Student: What surface of the target does this nanobody cover?

Tutor: A patch of helices, strand and loops on an Actinomycetota protein containing a D-isomer specific 2-hydroxyacid dehydrogenase catalytic domain. Every structure and outcome here is a model's prediction, not an experimental result.

Student: The target sequence is: MSVVAYAPDLIDRSKLSAAAPELRFVNRPGDLAAAAVGAELVVVDLARPGVLEVLAEVTAVARVIGFGSHVDRATLEQADAAGCEAMPRSQFFRSLGELLSP

The starting nanobody is: QVQLQESGGGLVQAGGSLRLSCTTSGFRNLVVILSWFRQAPGEEREFVGEILVFLERTRYADSVKGRFTISRDNAKNTFYLQMNSLKTEDTAVYYCARPEGGVADRGNPEYYDPWGQGTQVTVSS

The two are predicted to dock like this:
């Protein structure tokens, strides 16, 4: 599965790389839409500045899963409204094998 | 692989109620959004509603809003479509489906995979 991710936290990146060794990281939210072309899945850290602003553009070209704080319902709801499959951070990382499996 | 299977369809009089089930199966739970569609004879599949599992947020087509409700059980393997105040216009084959890859356009059946086999709902006057 071709996966593109924007997840700047080093521990998060390590977990993502372990679950999907062929995953490509993007260093800026503004690069997501271009990187998403041809990707089977895009994964984003919703807590990072700039991510919500680009989501609609990214979801137009790819399936997007986003993770964020379970207490920040507004961010999860905004991502959902933009077409992103939003979920709490803990659920995302608990389910990595299921989510990144083809 | 994930598989979806609908059940609970049947013949019901207008004004009645019916509850459909969608059971997911496979080695892993891959369902983040579960959507219901319907297809009347000669028509394209029409979006009915969806649930985003982890937020428990539902959204419905205007034609069914207030009459249909999507839910899931606590075991996370079964989703329900509760249909109340049924009309003859609700006659269709009902499908559950999951958004799939490439281009995610909620409501466009072209971007869903897998699909269930469908269950017939017939509403008589």
């Amino acid at each position: 599965m071709s996966v593109v991710a924007y997840a700047p936290d080093l521990i998060d990146r390590s977990k993502l790389s372990a679950a999907a060794p062929e995953l490509r990281f993007v260093n800026r939210p503004g690069d997501l839409a271009a990187a998403a072309v041809g990707a089977e899945l895009v994964v984003v850290d919703l807590a990072r500045p700039g991510v919500l602003e680009v989501l609609a553009e990214v979801t137009a070209v790819a399936r997007v899963i986003g993770f964020g704080s379970h207490v920040d319902r507004a961010t999860l709801e905004q991502a959902d409204a933009a077409g992103c499959e939003a979920m709490p951070r803990s659920q995302f990382f608990r389910s990595l094998g299921e989510l990144l499996s083809p | 692989q994930v598989q979806l299977q609908e059940s609970g369809g049947g013949l019901v009089q207008a004004g009645g109620s019916l509850r459909l089930s969608c059971t997911t199966s496979g080695f892993r739970n891959l369902v983040v959004i579960l959507s219901w569609f319907r297809q009347a004879p000669g028509e394209e599949r029409e979006f009915v509603g969806e649930i985003l599992v982890f937020l428990e947020r539902t959204r419905y087509a205007d034609s069914v809003k207030g009459r249909f409700t999507i839910s899931r059980d606590n075991a996370k393997n079964t989703f329900y479509l509760q249909m109340n105040s049924l009309k003859t216009e609700d006659t269709a084959v009902y499908y559950c489906a999951r958004p799939e890859g490439g281009v995610a356009d909620r409501g466009n059946p072209e971007y869903y995979d897998p699909w269930g086999q469908g269950t017939q709902v017939t509403v008589s006057s």

Where do they meet?

Tutor: We number sequentially along each chain, without an antibody scheme. The binder's CDR1 loop lies against target Glu85, Met87 and Glu98. CDR2 covers a patch including Arg73, Leu76, Asp80 and Met87, and CDR3 reaches Ala62 and Gly83. Each mutant is built on and compared with the best design so far, the reference.

Student: Does a binder with lysine in place of Asn29 and tyrosine in place of Gly102 retain less affinity than the reference?

Tutor: Yes, it is predicted to retain less. Asn29 grazes target Glu98, and Gly102 forms a backbone hydrogen bond with target Ala62. The mutant has no reliable pose. A bulky ring may hinder that close backbone approach, but either swap could be responsible.

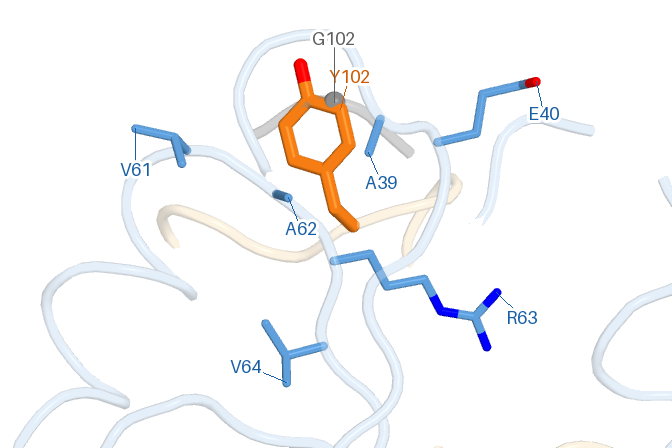
Tyrosine (orange) in place of Gly102 (gray), overlaid on the earlier pose, with target residues including Ala62 and Arg63 in blue. Only one of the repeated predictions is pictured each time, with dashes for its possible hydrogen bonds; some don't hold up in repeat predictions, and the text doesn't count them.

Student: Would phenylalanine in place of Leu55 tighten or loosen the grip?

Tutor: Loosen it, the model predicts. Leu55 rests against target Arg73 and Leu76, with a backbone hydrogen bond to Arg73. The mutant cannot be placed confidently; perhaps a rigid ring fits this spot poorly.

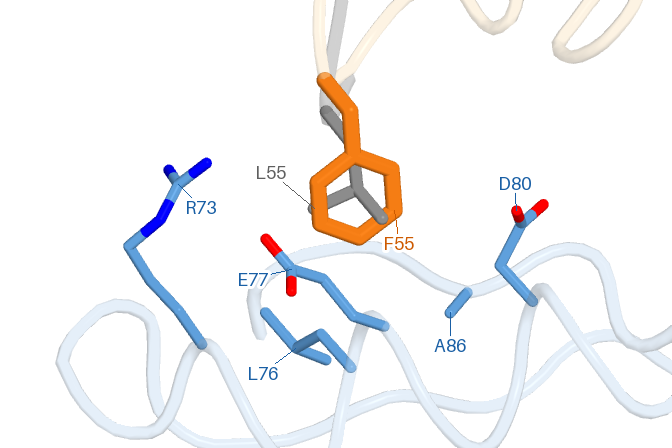
Phenylalanine in place of Leu55, near target Arg73, Leu76 and Asp80.

Student: Characterise the outcome of histidine in place of Pro99 with leucine in place of Gly102.

Tutor: Impaired predicted binding, with no dependable pose. Pro99 has no steady contact but may shape the loop. Losing the glycine beside target Ala62 is again a suspect, though again not isolated.

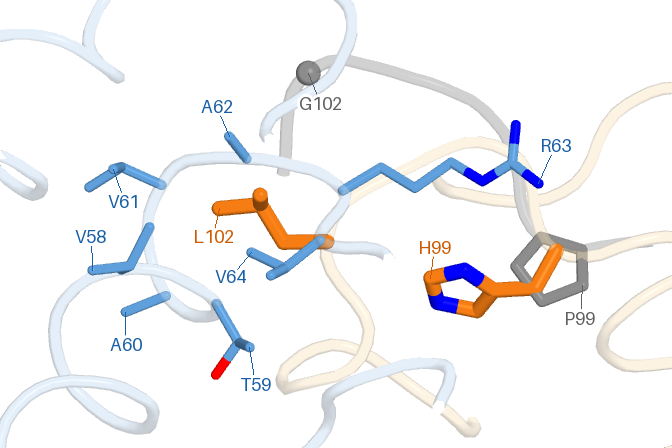
Histidine in place of Pro99 and leucine in place of Gly102, overlaid near target Ala62 and Arg63.

Student: Does glutamate in place of Leu30 cost affinity?

Tutor: Yes, far less is predicted to remain. Leu30 lies against target Glu98, and the mutant's position is uncertain. Glutamate plausibly sacrifices hydrophobic contact while bringing two negative charges together.

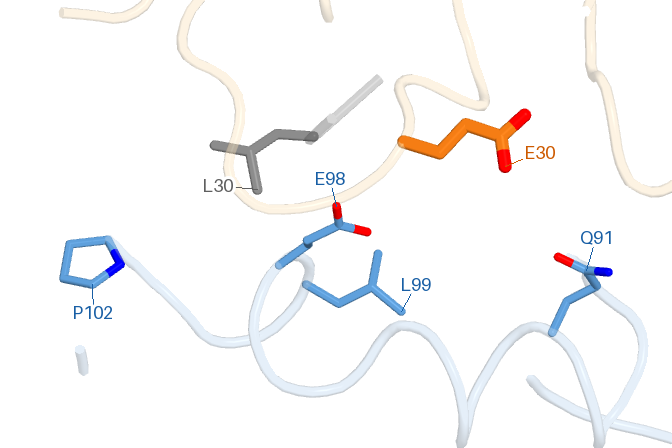
Glutamate in place of Leu30, overlaid near target Glu98 and Leu99.

Student: Would arginine in place of Gly101 tighten or loosen the grip?

Tutor: Tighten it, by prediction, so this becomes the reference. Both residues only brush target Arg63, so the contacts do not explain the gain.

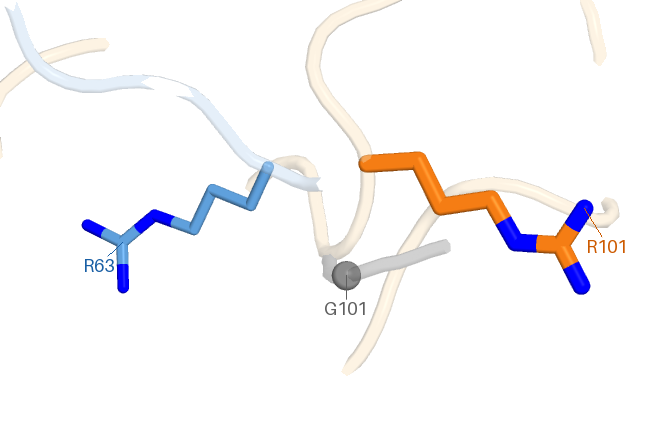
Arginine in place of Gly101, near target Arg63 in the new pose.

Student: How does serine in place of Leu30 fare?

Tutor: Modelled binding is greatly impaired. In this reference, Leu30 nestles against target Glu98 and Leu99; with serine, no clear pose emerges. Since a neutral replacement also suffers, the position probably needs leucine's nonpolar bulk.

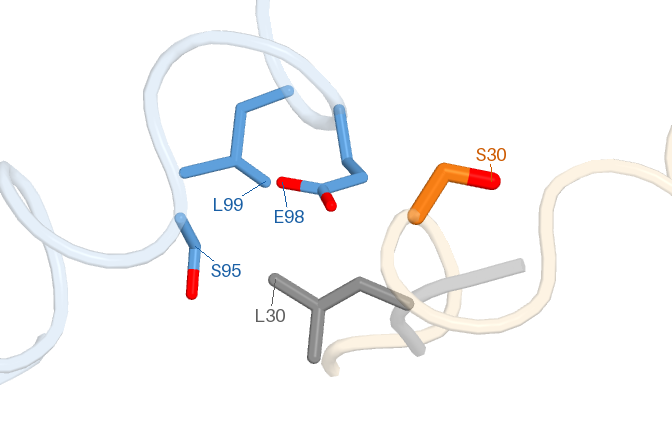
Serine in place of Leu30, near target Ser95, Glu98 and Leu99.

Student: Does the mutant with threonine in place of Ile33 and asparagine in place of Arg101 retain less affinity?

Tutor: Yes, far less in the prediction. Ile33 leans on target Glu85 and Arg101 skims target Arg63. There is no trustworthy new pose, and this pair alone cannot tell us which swap matters.

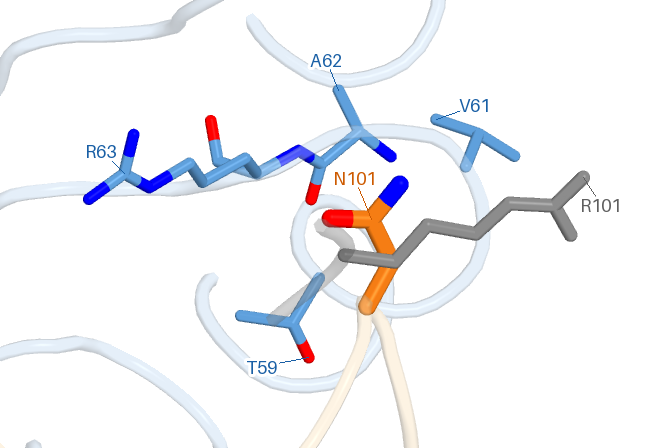
Asparagine in place of Arg101, near target Ala62 and Arg63.

Student: Would threonine in place of Ile33, with glycine in place of Ala104, tighten or loosen the grip?

Tutor: Tighten it, as modelled, and both swaps carry forward. Threonine hydrogen-bonds to target Glu85, where isoleucine only packs, and a hydroxyl suits a carboxylate. Residue 104 trades faint contact around target Ala82 for faint contact with Thr59. Binder Leu55 gains target Ala86, while binder Arg28 loses target Ser101. Neither swap earns sole credit, but the previous loss now seems more tied to Asn101.

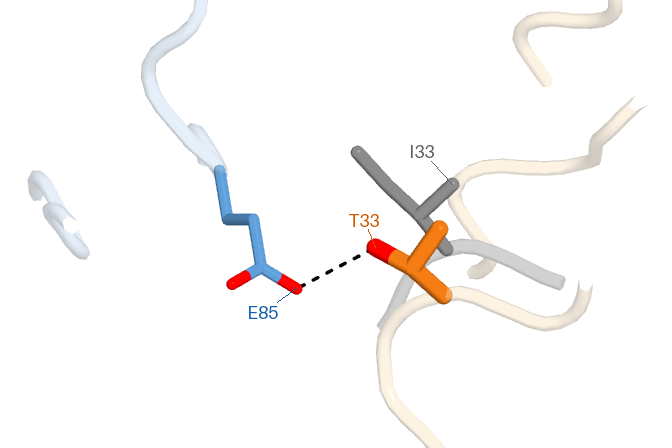
Threonine in place of Ile33, beside target Glu85.

Student: Characterise the outcome of arginine in place of Leu52.

Tutor: Impaired binding is predicted. Leucine touches target Asp80 and Glu85. Arginine adds a salt bridge to Asp80 but loses Glu85, while binder Arg28 gains a hydrogen bond to target Ser101. The new bonds may not repay the lost packing and the cost of stripping water from a charge.

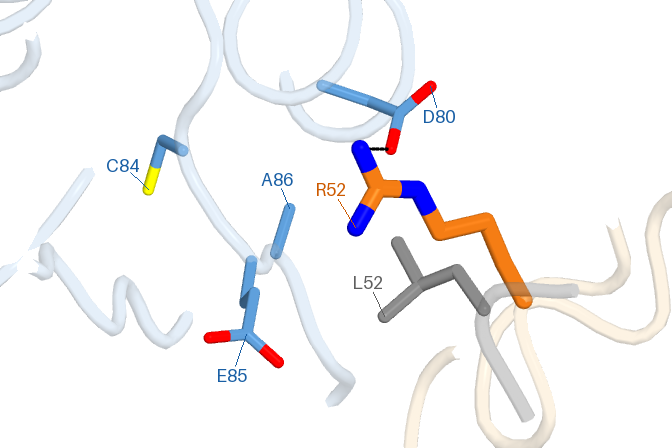
Arginine in place of Leu52, near target Asp80 and Glu85.

Student: Is affinity lower with tyrosine in place of Thr33 and aspartate in place of Leu55?

Tutor: Yes, computed affinity is far lower, and the pose is unresolved. Thr33 bonds to target Glu85, while Leu55 sits among target Arg73, Leu76, Asp80 and Ala86. Tyrosine may crowd its site, and aspartate may repel Asp80; their effects cannot be separated.

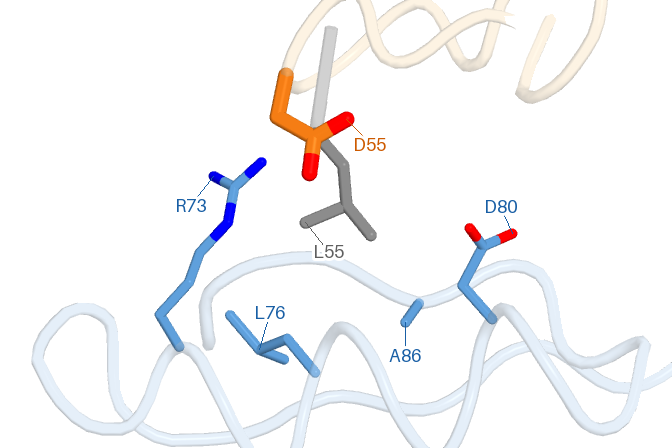
Aspartate in place of Leu55, overlaid near target Arg73, Leu76 and Asp80.

Student: Would alanine in place of Leu55 tighten or loosen the grip?

Tutor: Loosen it greatly, the prediction says, leaving no convincing pose. A methyl group probably cannot fill leucine's space between target Arg73, Leu76, Asp80 and Ala86. Together with phenylalanine, this suggests that size and shape matter.

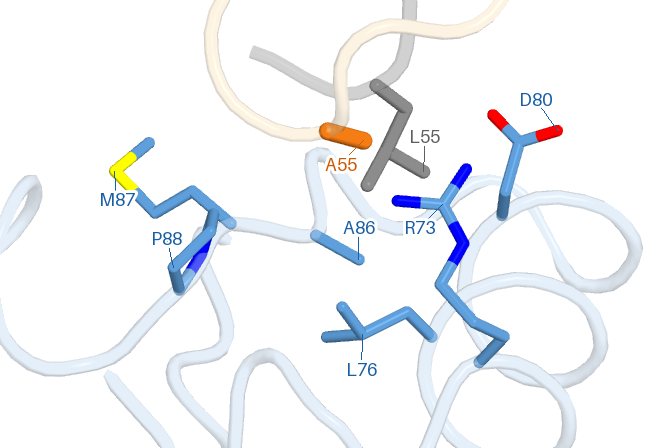
Alanine in place of Leu55, near target Arg73, Leu76 and Ala86.

Student: What comes of proline in place of Phe54 with phenylalanine in place of Leu55?

Tutor: Severely impaired predicted binding, without a reliable pose. Phe54 covers target Met87 and Gln91. Proline removes that aromatic surface and constrains the backbone, possibly compounding a swap at 55 that is already unfavorable alone.

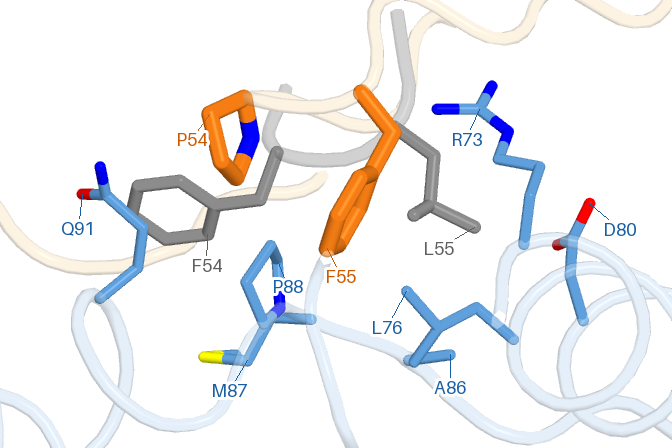
Proline in place of Phe54 and phenylalanine in place of Leu55, overlaid near target Leu76, Met87 and Gln91.

Student: Does the mutant with glycine in place of Arg101 and alanine in place of Gly104 retain less affinity?

Tutor: Yes, less is expected. Both swaps restore starting residues. Position 101 grazes target Ala62 as well as Arg63, and 104 grazes target Ala60 as well as Thr59. Such faint contacts leave the loss unexplained.

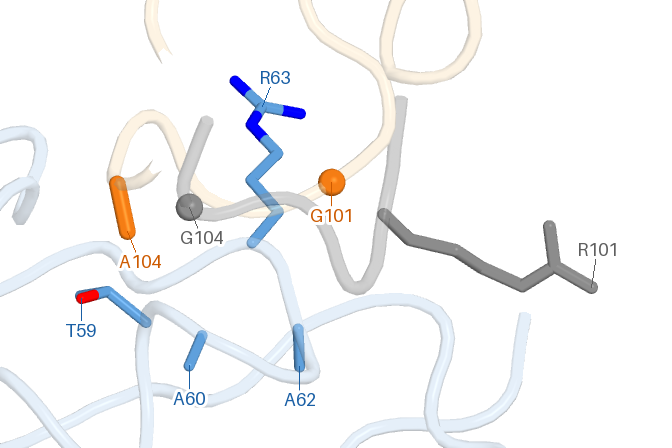
Glycine in place of Arg101 and alanine in place of Gly104, near target Thr59 and Arg63 in the new pose.

Student: Would serine in place of Thr33 tighten or loosen the grip?

Tutor: Likely neither, by prediction, so threonine stays. Serine keeps the hydrogen bond to target Glu85 and also rests against it, suggesting that the hydroxyl matters more than threonine's methyl.

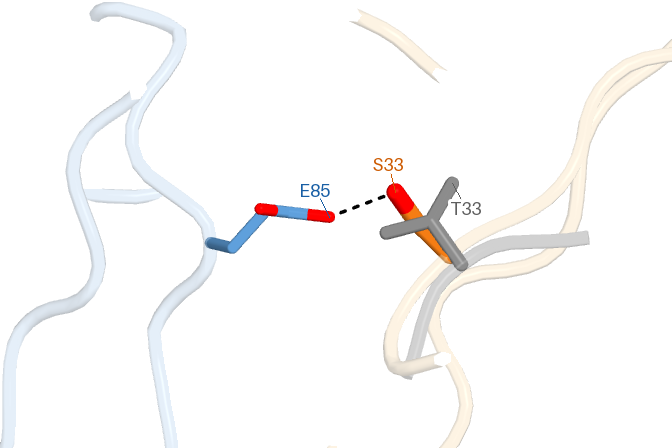
Serine in place of Thr33, beside target Glu85.

Student: Characterise the outcome of isoleucine in place of Arg57 with asparagine in place of Glu100.

Tutor: Improved predicted binding, making a new reference. Position 57 gives up a salt bridge with target Asp80 and merely brushes Arg73 and Glu77. Asn100 pairs backbone to backbone with target Arg63, which Glu100 scarcely reaches. The pose shifts: binder Arg98 meets target Arg63, and binder Arg106 leaves target Gly83. The new seating may outweigh the lost bridge, but neither swap is isolated.

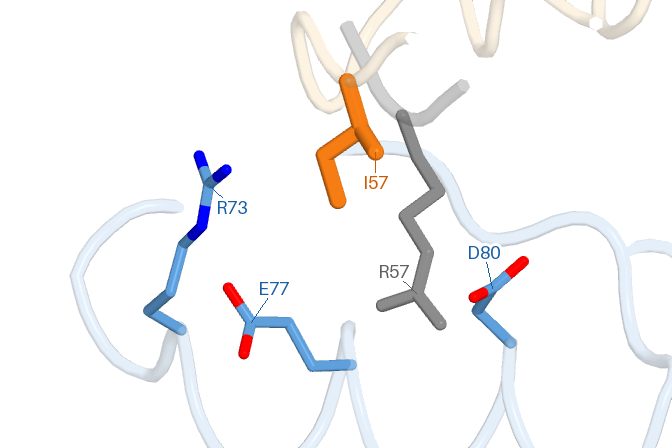
Isoleucine in place of Arg57, near target Arg73, Glu77 and Asp80.

Student: Does isoleucine in place of Val31 leave less affinity?

Tutor: No, the mutant is predicted to hold more, and the swap is kept. Neither residue steadily touches the target. However, binder Arg28 gains target Leu99, binder Asn29 bonds backbone to backbone with target Glu98, and binder Arg101 gains target Ala60. Binder Leu55 loses target Asp80 and Ala86. The extra bulk may act indirectly by adjusting CDR1.

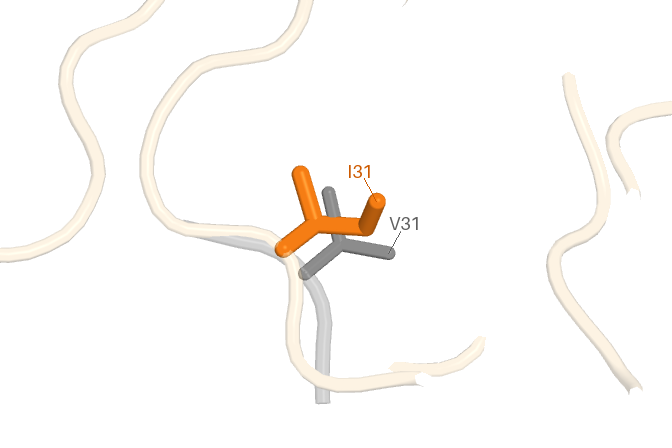
Isoleucine in place of Val31, with no target residue close enough to draw.

Student: Which design is best overall?

Tutor: This last one, predicted to bind far better than the start, with a confidently modelled interface. It carries Ile31, Thr33, Ile57, Asn100, Arg101 and Gly104: QVQLQESGGGLVQAGGSLRLSCTTSGFRNLIVTLSWFRQAPGEEREFVGEILVFLEITRYADSVKGRFTISRDNAKNTFYLQMNSLKTEDTAVYYCARPNRGVGDRGNPEYYDPWGQGTQVTVSS

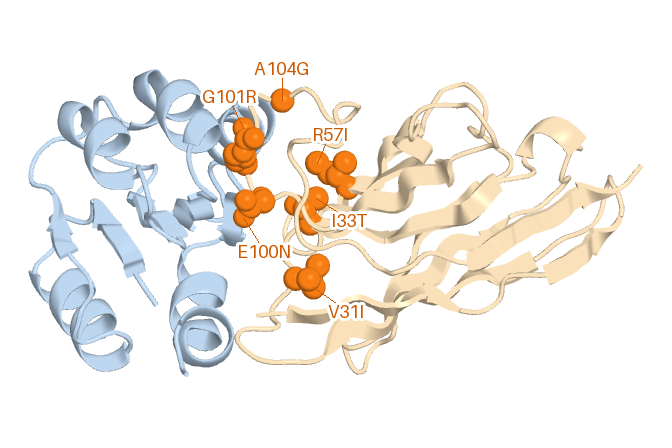
The final complex, with the target pale blue, the binder pale orange and side chains changed from the start as orange spheres.

Student: So what does this target want from a binder?

Tutor: The predictions favor well-fitted hydrophobic side chains: Leu30 against target Met87, Glu98 and Leu99, Leu55 against target Leu76, and Leu52 beside target Asp80. Binder Val32 and Phe54 also cover target Met87, though neither is tested alone.

They also favor a small hydroxyl side chain at 33 facing target Glu85, and backbone hydrogen bonds from binder Asn29, Asn100 and Gly102 to target Glu98, Arg63 and Thr59, respectively. Binder Ile31 and Arg101 help for less obvious reasons.

They argue against polar residues at 30, smaller or aromatic ones at 55 and, more tentatively, bulk at 102. Nor do they reward salt bridges for their own sake: target Asp80 ends up paired with binder Arg59, but gaining a bridge from 52 accompanies weaker predicted binding.